User: What surface does this antibody Fv cover on its target, the Dual OB-containing domain-containing protein from Prevotellaceae?

Target: MNTILIVSRTQMSHGVCVGGIVEETNEFIRLHTDTGGNLPTEAPYQIGDRWHMLVEPAWNARPKPHVEDRQTTAVQHLENVGMQGVANFIRQHCSITEGCITQLFNHTLQFSGPHFLTGSVGKDHVPDHSVAFWVADKDLMKHDNSFQGKPGVYYLYGSYRIKYVGFQTPLDCIPQGTVLRMSLANWWKKGDSDEERCYLQLSGWYV

Starting design: VH: QVQLVQSGAEVKKPGASVKVSCKAFGYTFTNYDIHWVRQAPGQGLEWVGWIIISSDYTNYAQKFQGRVTMTRDTSISTAYMELSRLRSDDTAVYYCARGGRHLPYLDIWGQGTMVTVSS VL: DIQMTQSPSSVSASVGDRVTIACRASESVRNFLNWYQQRPGKAPQLLIYAASRLHSGVPSRFSGSGSGTDFTLTINSLQPEDFATYYCQQSKKLPSTFGGGTKLEIK

Folding the sequences together gives this model.
């Protein structure tokens, strides 16, 4: 039996990816079904929730960097500590990267792009984690990408562009000093001949 | 096709024990939980306890603690509830019901097992 | 234990009527409130979970509302198959607890 603080809820192609911190160990975990899948969209977890849960090893462990998966079973809901409560817990108990985006994931990110730099990791340098907390040294500004009519919200950190994948209402500006939650997407390639990469994403913030 | 099928009605004397079975069909048994809920004649529903099938973890309502044991056999997709030291106020229909690990509601119910305790 | 109080304990209504059933918890259960229908001689069946979400296959004439301590089940345009007993259940804290039920009878 563990106490899990819910800190993320991320939209996926099927269901939702829910992240928590095990309060007894301060480890970040990703809540999975016993078949290693995402949770159903109707799963009741909200950011700031504290739950008693049983936590078990993942049925099918994924390769690096996505090592945080755990099978979980909800036992009972305790309370919700709010966004400030989550921020306070993370500041007190979790590792936070402070400063430039290039420090994230043990300096394994590579950046490319014609107009804005997009971050990703390749197979040559794979980090040992896929989620990181970040306090940036600049504001993040919401980027209007409506020209192509494609769904998605992006943020600019200087010349870097980061896709937002969370359920929180997008802010026009995320101020410098805000605790950000960063994640690496699943291994993905654009074309059949391209190298698979895990792209850097913004998954949430705590005000 | 998803269903829970329970064992048949039982008549017991005070002080005896009863063991009710609940067999699952049409779904992966180890992906879900089993709850036990009883209903005395003409009365409402009362939660007895639950078992998490994958881990064998159990939790019982305080009034049944020490008298109830919930078990499962994953090889035959069957859950069991055993209630000991029976008394007349244990006369009820006993239901098994399926619960989700992340969805705290009971979506599939067995047909119920009448347990009558009379001297 | 969280006490669940339903009202009324019974109600008489006609086919086509609108019926409202109330459920009150002795402390906040947030939205961890489920509704079940039990027809005479049958096992309960899930209607609504998370206070307001319809279970798969449940007709849209059923709706739920509320949060915290006060909850309502509404049945619009009653059908013959809706004459049954209705139970609320909180699933926030162990032990899970049910309301006393509301019997809906044909007038």
């Amino acid at each position: 039996m563990n106490t899990i603080l819910i800190v993320s809820r991320t939209q996926m192609s099927h269901g939702v990816c829910v992240g928590g911190i095990v309060e007894e160990t301060n480890e970040f975990i990703r809540l999975h079904t016993d078949t290693g899948g995402n949770l159903p969209t109707e799963a009741p977890y909200q950011i700031g929730d504290r739950w008693h849960m049983l936590v078990e090893p993942a049925w099918n462990a994924r390769p690096k960097p996505h090592v945080e998966d755990r099978q979980t079973t909800a036992v009972q809901h305790l309370e919700n500590v709010g966004m400030q409560g989550v921020a306070n817990f993370i500041r007190q108990h979790c590792s936070i990267t402070e400063g430039c985006i290039t420090q994230l994931f043990n300096h394994t990110l590579q950046f490319s792009g014609p107009h804005f730099l997009t971050g990703s990791v390749g197979k040559d340098h794979v980090p040992d984690h896929s989620v990181a907390f970040w306090v940036a040294d600049k504001d993040l500004m919401k980027h209007d990408n409506s020209f192509q009519g494609k769904p998605g919200v992006y943020y600019l950190y200087g010349s870097y562009r980061i896709k937002y994948v969370g359920f929180q209402t997008p802010l026009d500006c995320i101020p410098q000093g805000t605790v950000l939650r960063m994640s690496l997407a699943n291994w993905w390639k654009k074309g059949d001949s391209d190298e698979e990469r895990c792209y850097l994403q913004l998954s949430g913030w705590y005000v | 096709q998803v269903q829970l099928v329970q064992s048949g009605a039982e008549v017991k004397k005070p002080g005896a024990s009863v063991k009710v079975s609940c067999k699952a069909f049409g779904y992966t048994f180890t992906n879900y939980d089993i709850h036990w809920v009883r209903q005395a004649p003409g009365q409402g529903l009362e939660w007895v306890g639950w078992i998490i099938i994958s881990s064998d973890y159990t939790n019982y309502a305080q009034k049944f603690q020490g008298r109830v044991t919930m078990t499962r056999d994953t090889s035959i997709s069957t859950a069991y509830m055993e209630l000991s030291r029976l008394r007349s106020d244990d006369t009820a229909v006993y239901y098994c019901a399926r619960g989700g690990r992340h969805l705290p509601y009971l979506d599939i119910w067995g047909q119920g097992t009448m347990v009558t305790v009379s001297s | 234990d969280i006490q669940m109080t339903q009202s009324p304990s019974s109600v008489s209504a006609s086919v086509g009527d609108r019926v409202t059933i109330a459920c009150r918890a002795s402390e906040s259960v947030r939205n961890f409130l489920n509704w079940y229908q039990q027809r005479p001689g049958k096992a309960p069946q899930l209607l609504i979970y998370a206070a307001s979400r319809l279970h798969s296959g449940v007709p849209s004439r059923f709706s739920g509302s509320g949060s915290g301590t006060d909850f309502t089940l509404t049945i619009n345009s009653l059908q013959p198959e809706d004459f049954a007993t209705y139970y609320c259940q909180q699933s926030k804290k162990l032990p899970s607890t049910f309301g006393g039920g509301t019997k809906l009878e044909i007038k």

Expert: It covers strands that include target W51, L54 and the stretch from T72 to L78, plus loops bearing target D34, E42 and P44. Numbering runs sequentially along each chain. All structures and binding effects here are computed predictions, not measurements.

User: Would heavy-chain N31→D be a gain or a loss for binding?

Expert: A large predicted loss. This CDR-H1 asparagine rests against target D34 and hydrogen-bonds to it through its own backbone. The variant has no reliable pose, plausibly because the two aspartates repel.

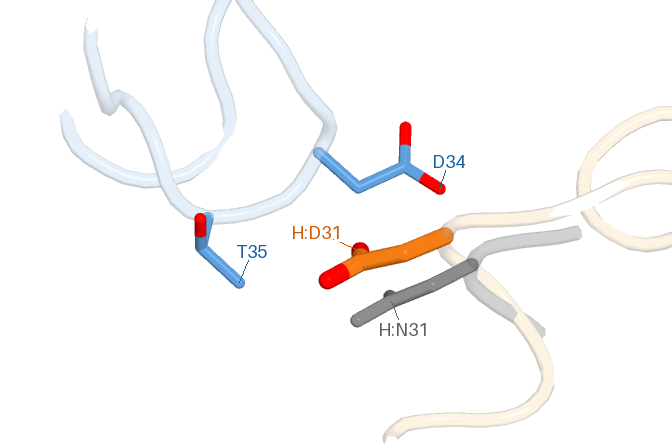
Heavy-chain N31→D near target D34 and T35, with the old side chain gray, the new one orange and target residues blue. Only one of the repeated predictions is pictured each time, with dashes for its possible hydrogen bonds; the text follows the consensus of the predictions, so the two can differ.

User: What happens to binding with heavy-chain N31→S/light-chain R30→I?

Expert: It is predicted to fall sharply. Light-chain R30, in CDR-L1, forms a salt bridge with target D49 and hydrogen-bonds to target Q46, H77 and the P44 backbone. Isoleucine cannot supply those bonds, but with two replacements and no dependable pose, neither takes the blame alone.

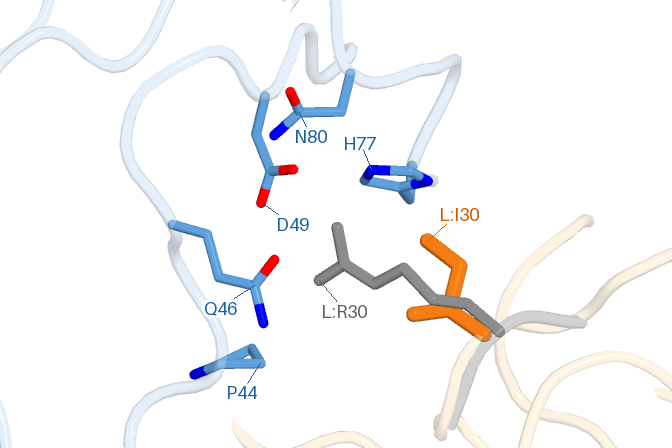
Light-chain R30→I overlaid on the earlier pose, near target P44, Q46, D49 and H77.

User: Does heavy-chain R101→L strengthen binding?

Expert: No, predicted binding gets much weaker. This CDR-H3 arginine lies against target D34 and T73, pairs its charge with D34, and shares a backbone hydrogen bond with target A74. The variant cannot be placed confidently, perhaps because leucine lacks the charge and reach.

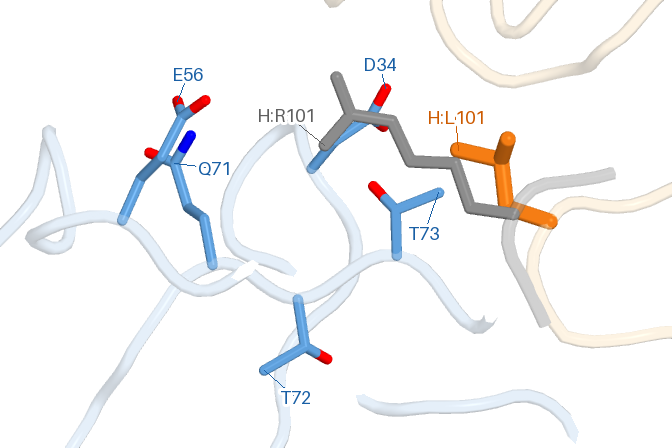
Heavy-chain R101→L near target D34, E56 and T73.

User: What would you expect from light-chain K92→R?

Expert: Much weaker predicted binding. The CDR-L3 lysine touches target H77 and hydrogen-bonds to the backbones of target H77 and L78. Arginine keeps the charge yet yields no trustworthy pose, so its broader tip may fit poorly.

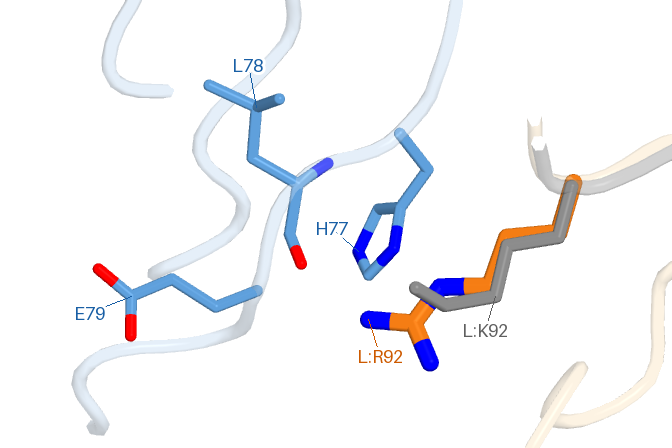
Light-chain K92→R overlaid on the earlier pose, near target H77, L78 and E79.

User: Is light-chain Y49→N a gain or a loss?

Expert: A predicted gain, and it enters the working design. The framework tyrosine leans on target E42. Asparagine makes no steady target contact, but light-chain R53 in CDR-L2 now meets E42. The smaller residue may give that arginine access to an acidic partner.

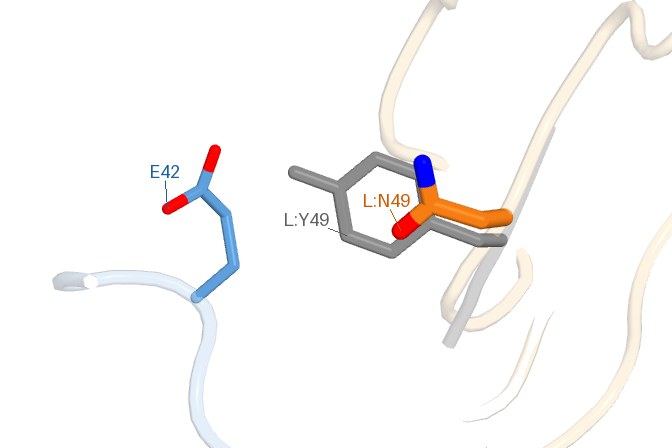
Light-chain Y49→N near target E42.

User: What happens with light-chain K92→R/K93→R?

Expert: Predicted binding drops steeply. In CDR-L3, K92 pairs backbones with target H77, while K93 only grazes target Q76, H77 and L78. The variant's placement is uncertain. K92→R is already damaging alone in the predictions, so this says little about K93→R.

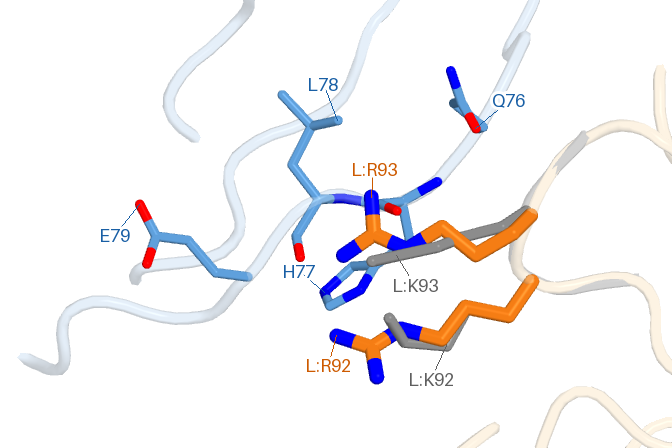
Light-chain K92→R/K93→R overlaid on the earlier pose, near target Q76, H77 and L78.

User: Does heavy-chain Y57→M strengthen binding?

Expert: No, it is predicted to weaken it greatly. In the working design, this CDR-H2 tyrosine covers target M1 and L54. No convincing pose emerges with methionine, suggesting that a flexible chain cannot stand in for the flat ring.

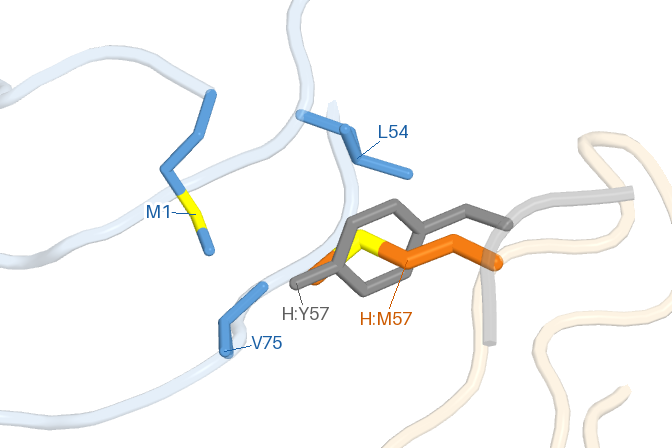
Heavy-chain Y57→M near target M1, L54 and V75.

User: What should light-chain L94→Q do, if anything?

Expert: Weaken binding severely, by prediction. The CDR-L3 leucine sits against target V75 and Q76, and its backbone hydrogen-bonds to Q76. Glutamine leaves the pose unresolved; its polar amide probably suits the valine surface poorly.

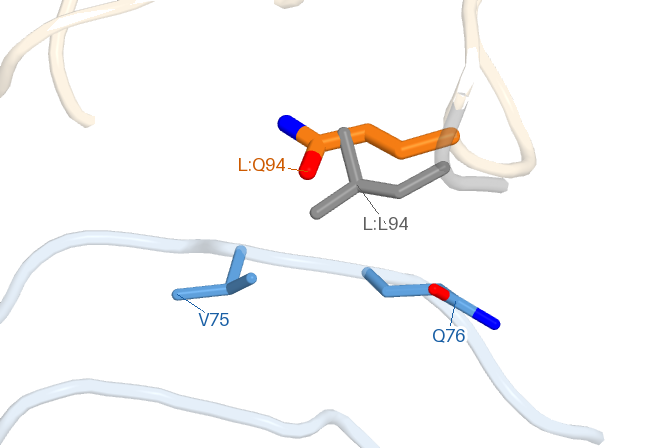
Light-chain L94→Q near target V75 and Q76.

User: Would heavy-chain L103→M be a gain or a loss?

Expert: Neither, as modelled, so leucine stays. Both side chains reach from CDR-H3 to target P40 and E42, which apparently accommodate either nonpolar shape.

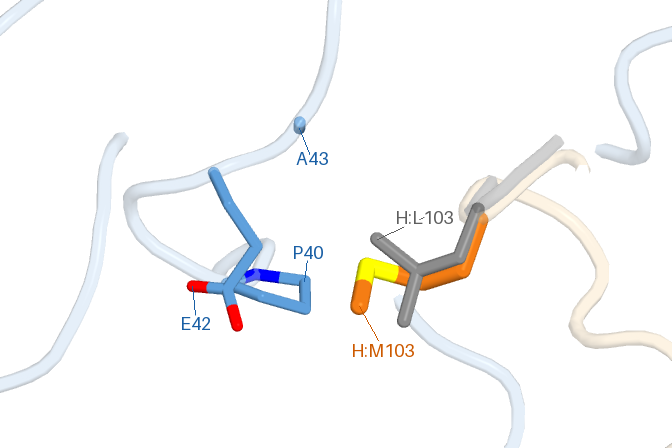
Heavy-chain L103→M near target P40, E42 and A43.

User: What happens with heavy-chain R101→Y/light-chain K92→V?

Expert: Binding is expected to go far down. In the working design, the arginine forms salt bridges with target D34 and E56, which tyrosine cannot replace. Branched valine might also disturb the backbone bond between light-chain position 92 and target H77. No reliable pose results, and the two effects cannot be separated.

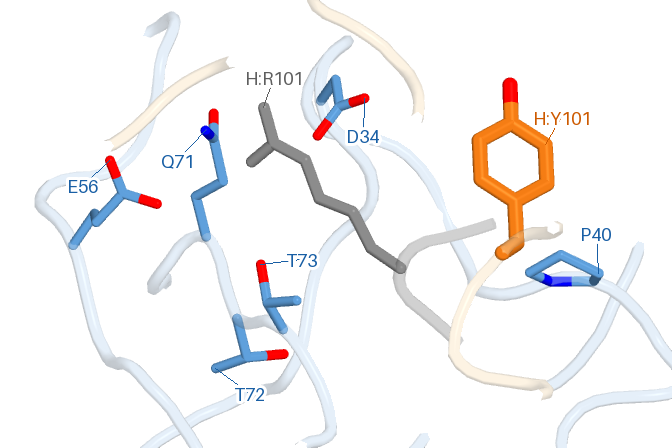
Heavy-chain R101→Y overlaid on the earlier pose, near target D34, E56 and T73.

User: Does heavy-chain Y57→L strengthen binding?

Expert: No, computed binding is far weaker. The ring lying over target M1 and L54 is removed, and the complex becomes uncertain. As with methionine, hydrophobicity alone seems insufficient.

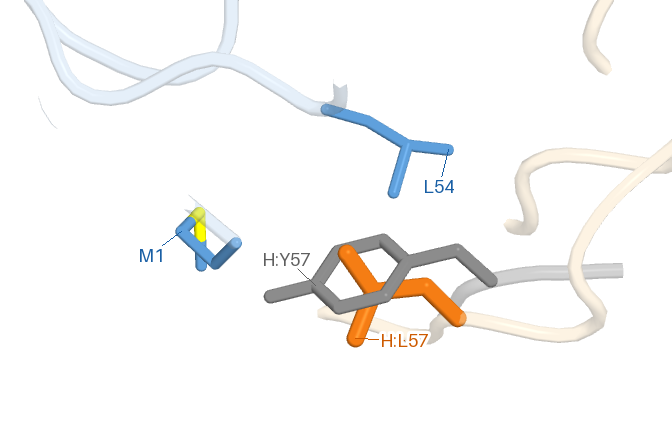
Heavy-chain Y57→L near target M1 and L54.

User: What do you expect heavy-chain S54→N to do?

Expert: Weaken predicted binding considerably. This CDR-H2 serine only brushes target E56, yet asparagine leaves no credible pose. The contacts do not explain so large an effect.

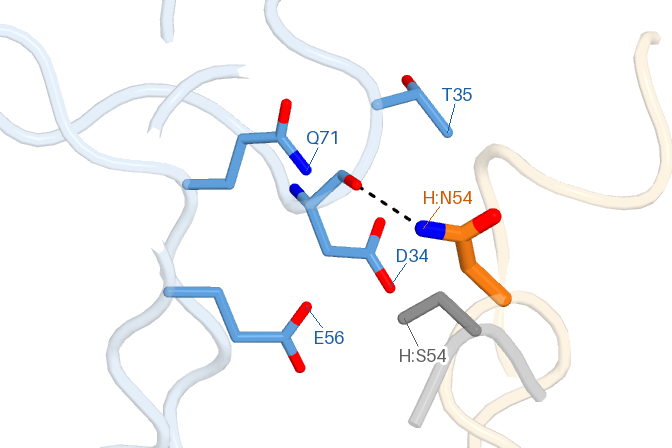
Heavy-chain S54→N near target D34, T35, E56 and Q71.

User: Is light-chain F32→H a gain or a loss?

Expert: A large computed loss. The CDR-L1 phenylalanine nestles among target P44, W51 and H77. The variant cannot be positioned reliably, and the smaller, more polar histidine likely fills this ring-lined patch less well.

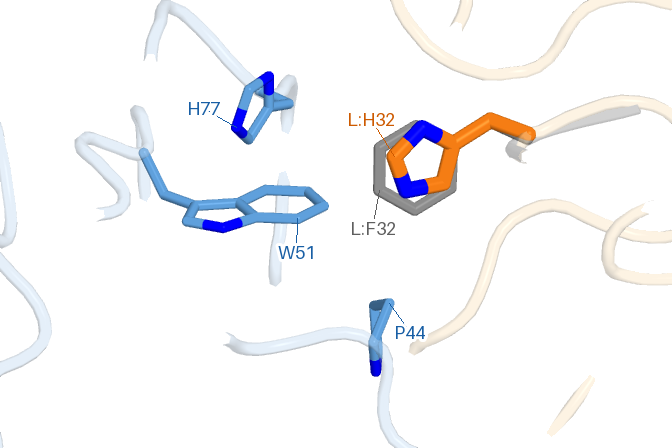
Light-chain F32→H overlaid on the earlier pose, near target P44, W51 and H77.

User: What happens with heavy-chain P104→L?

Expert: Predicted binding rises sharply, and the replacement joins light-chain Y49→N in the working design. The CDR-H3 proline touches target P44, whereas leucine reaches target W51. Covering that aromatic surface plausibly helps, as might freeing the loop from proline's constraint.

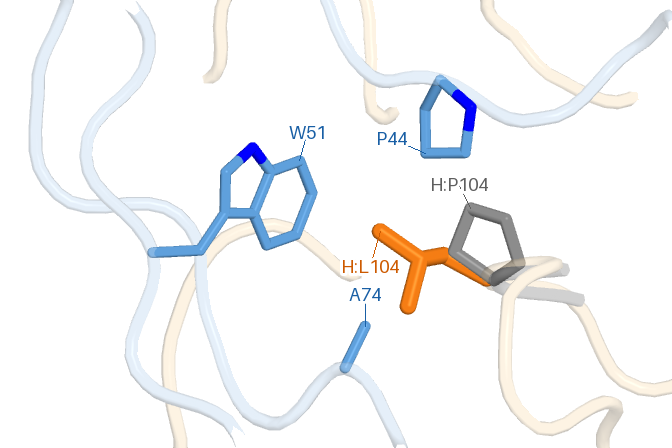
Heavy-chain P104→L near target P44, W51 and A74.

User: Does light-chain K92→S strengthen binding?

Expert: No, modelled binding stays about the same, and lysine remains. Serine keeps the backbone bond to target H77 but gives up the packing. Light-chain K93 gains a hydrogen bond to the H77 backbone, while light-chain R30 loses its bond to that histidine. Positive charge at position 92 thus seems dispensable.

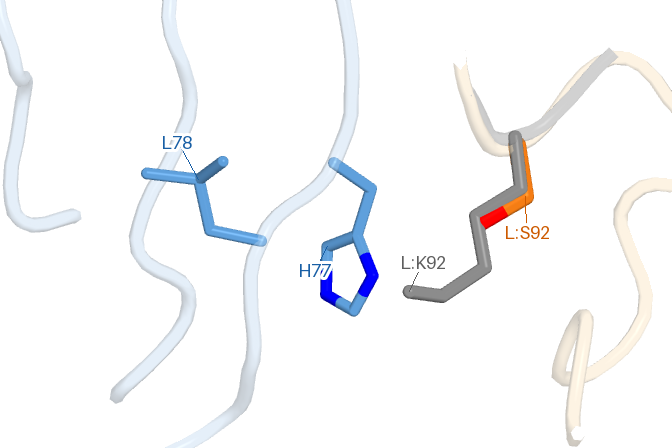
Light-chain K92→S near target H77 and L78.

User: What would heavy-chain N31→F do, if anything?

Expert: Little is expected to change, so it is not adopted. In the working design, asparagine simply rests against target D34. Phenylalanine touches target T35 as well, but a ring apparently gains little on this polar surface.

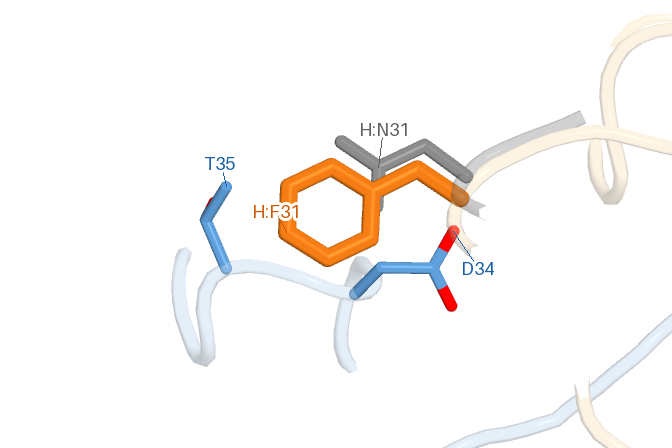
Heavy-chain N31→F near target D34 and T35.

User: Would heavy-chain N31→S/D33→L be a gain or a loss?

Expert: A predicted gain, and both CDR-H1 replacements are kept. Serine hydrogen-bonds to target D34, which asparagine merely touches. Position 33 only skims target T73 before and after, and heavy-chain S54 loses a hydrogen bond to target E56. The new bond or the removal of a negative charge could help, but neither replacement is tested alone. The result also points toward light-chain R30→I as the trouble in the earlier serine pairing.

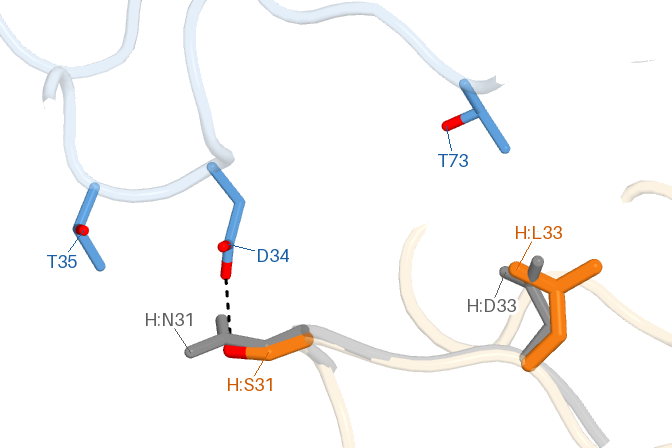
Heavy-chain N31→S/D33→L near target D34, T35 and T73.

User: Which design ranks best overall?

Expert: The one with heavy-chain N31→S/D33→L/P104→L and light-chain Y49→N. Its predicted binding is far better than the starting design's, and its interface is modelled with confidence.

Final design: VH: QVQLVQSGAEVKKPGASVKVSCKAFGYTFTSYLIHWVRQAPGQGLEWVGWIIISSDYTNYAQKFQGRVTMTRDTSISTAYMELSRLRSDDTAVYYCARGGRHLLYLDIWGQGTMVTVSS VL: DIQMTQSPSSVSASVGDRVTIACRASESVRNFLNWYQQRPGKAPQLLINAASRLHSGVPSRFSGSGSGTDFTLTINSLQPEDFATYYCQQSKKLPSTFGGGTKLEIK

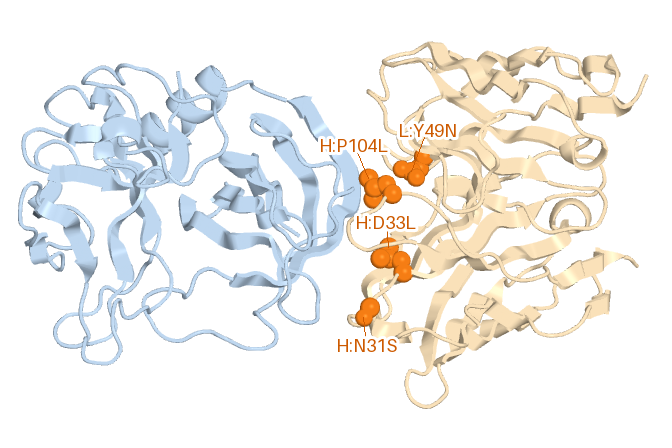
The final complex, with the target pale blue, the binder pale orange and side chains that differ from the start as orange spheres.

User: What does this target want from a binder?

Expert: The predictions favor arginine facing its acids: heavy-chain R101 near target D34 and E56, and probably light-chain R30 at target D49. They favor aromatic rings at heavy-chain Y57 and light-chain F32, leucine at heavy-chain 104 against target W51, and leucine at light-chain 94. Asparagine is preferred to tyrosine at light-chain 49, and heavy-chain S31 and L33 are favored as a pair. Heavy-chain W50, I52 and H102 also carry contacts, though no variant tests them.

Heavy-chain 103 accepts leucine or methionine, and light-chain 92 lysine or serine. The predictions argue against aspartate at heavy-chain 31, asparagine at heavy-chain 54, arginine at light-chain 92, non-aromatic stand-ins for heavy-chain Y57, uncharged ones for heavy-chain R101, and more polar side chains at light-chain 32 and 94.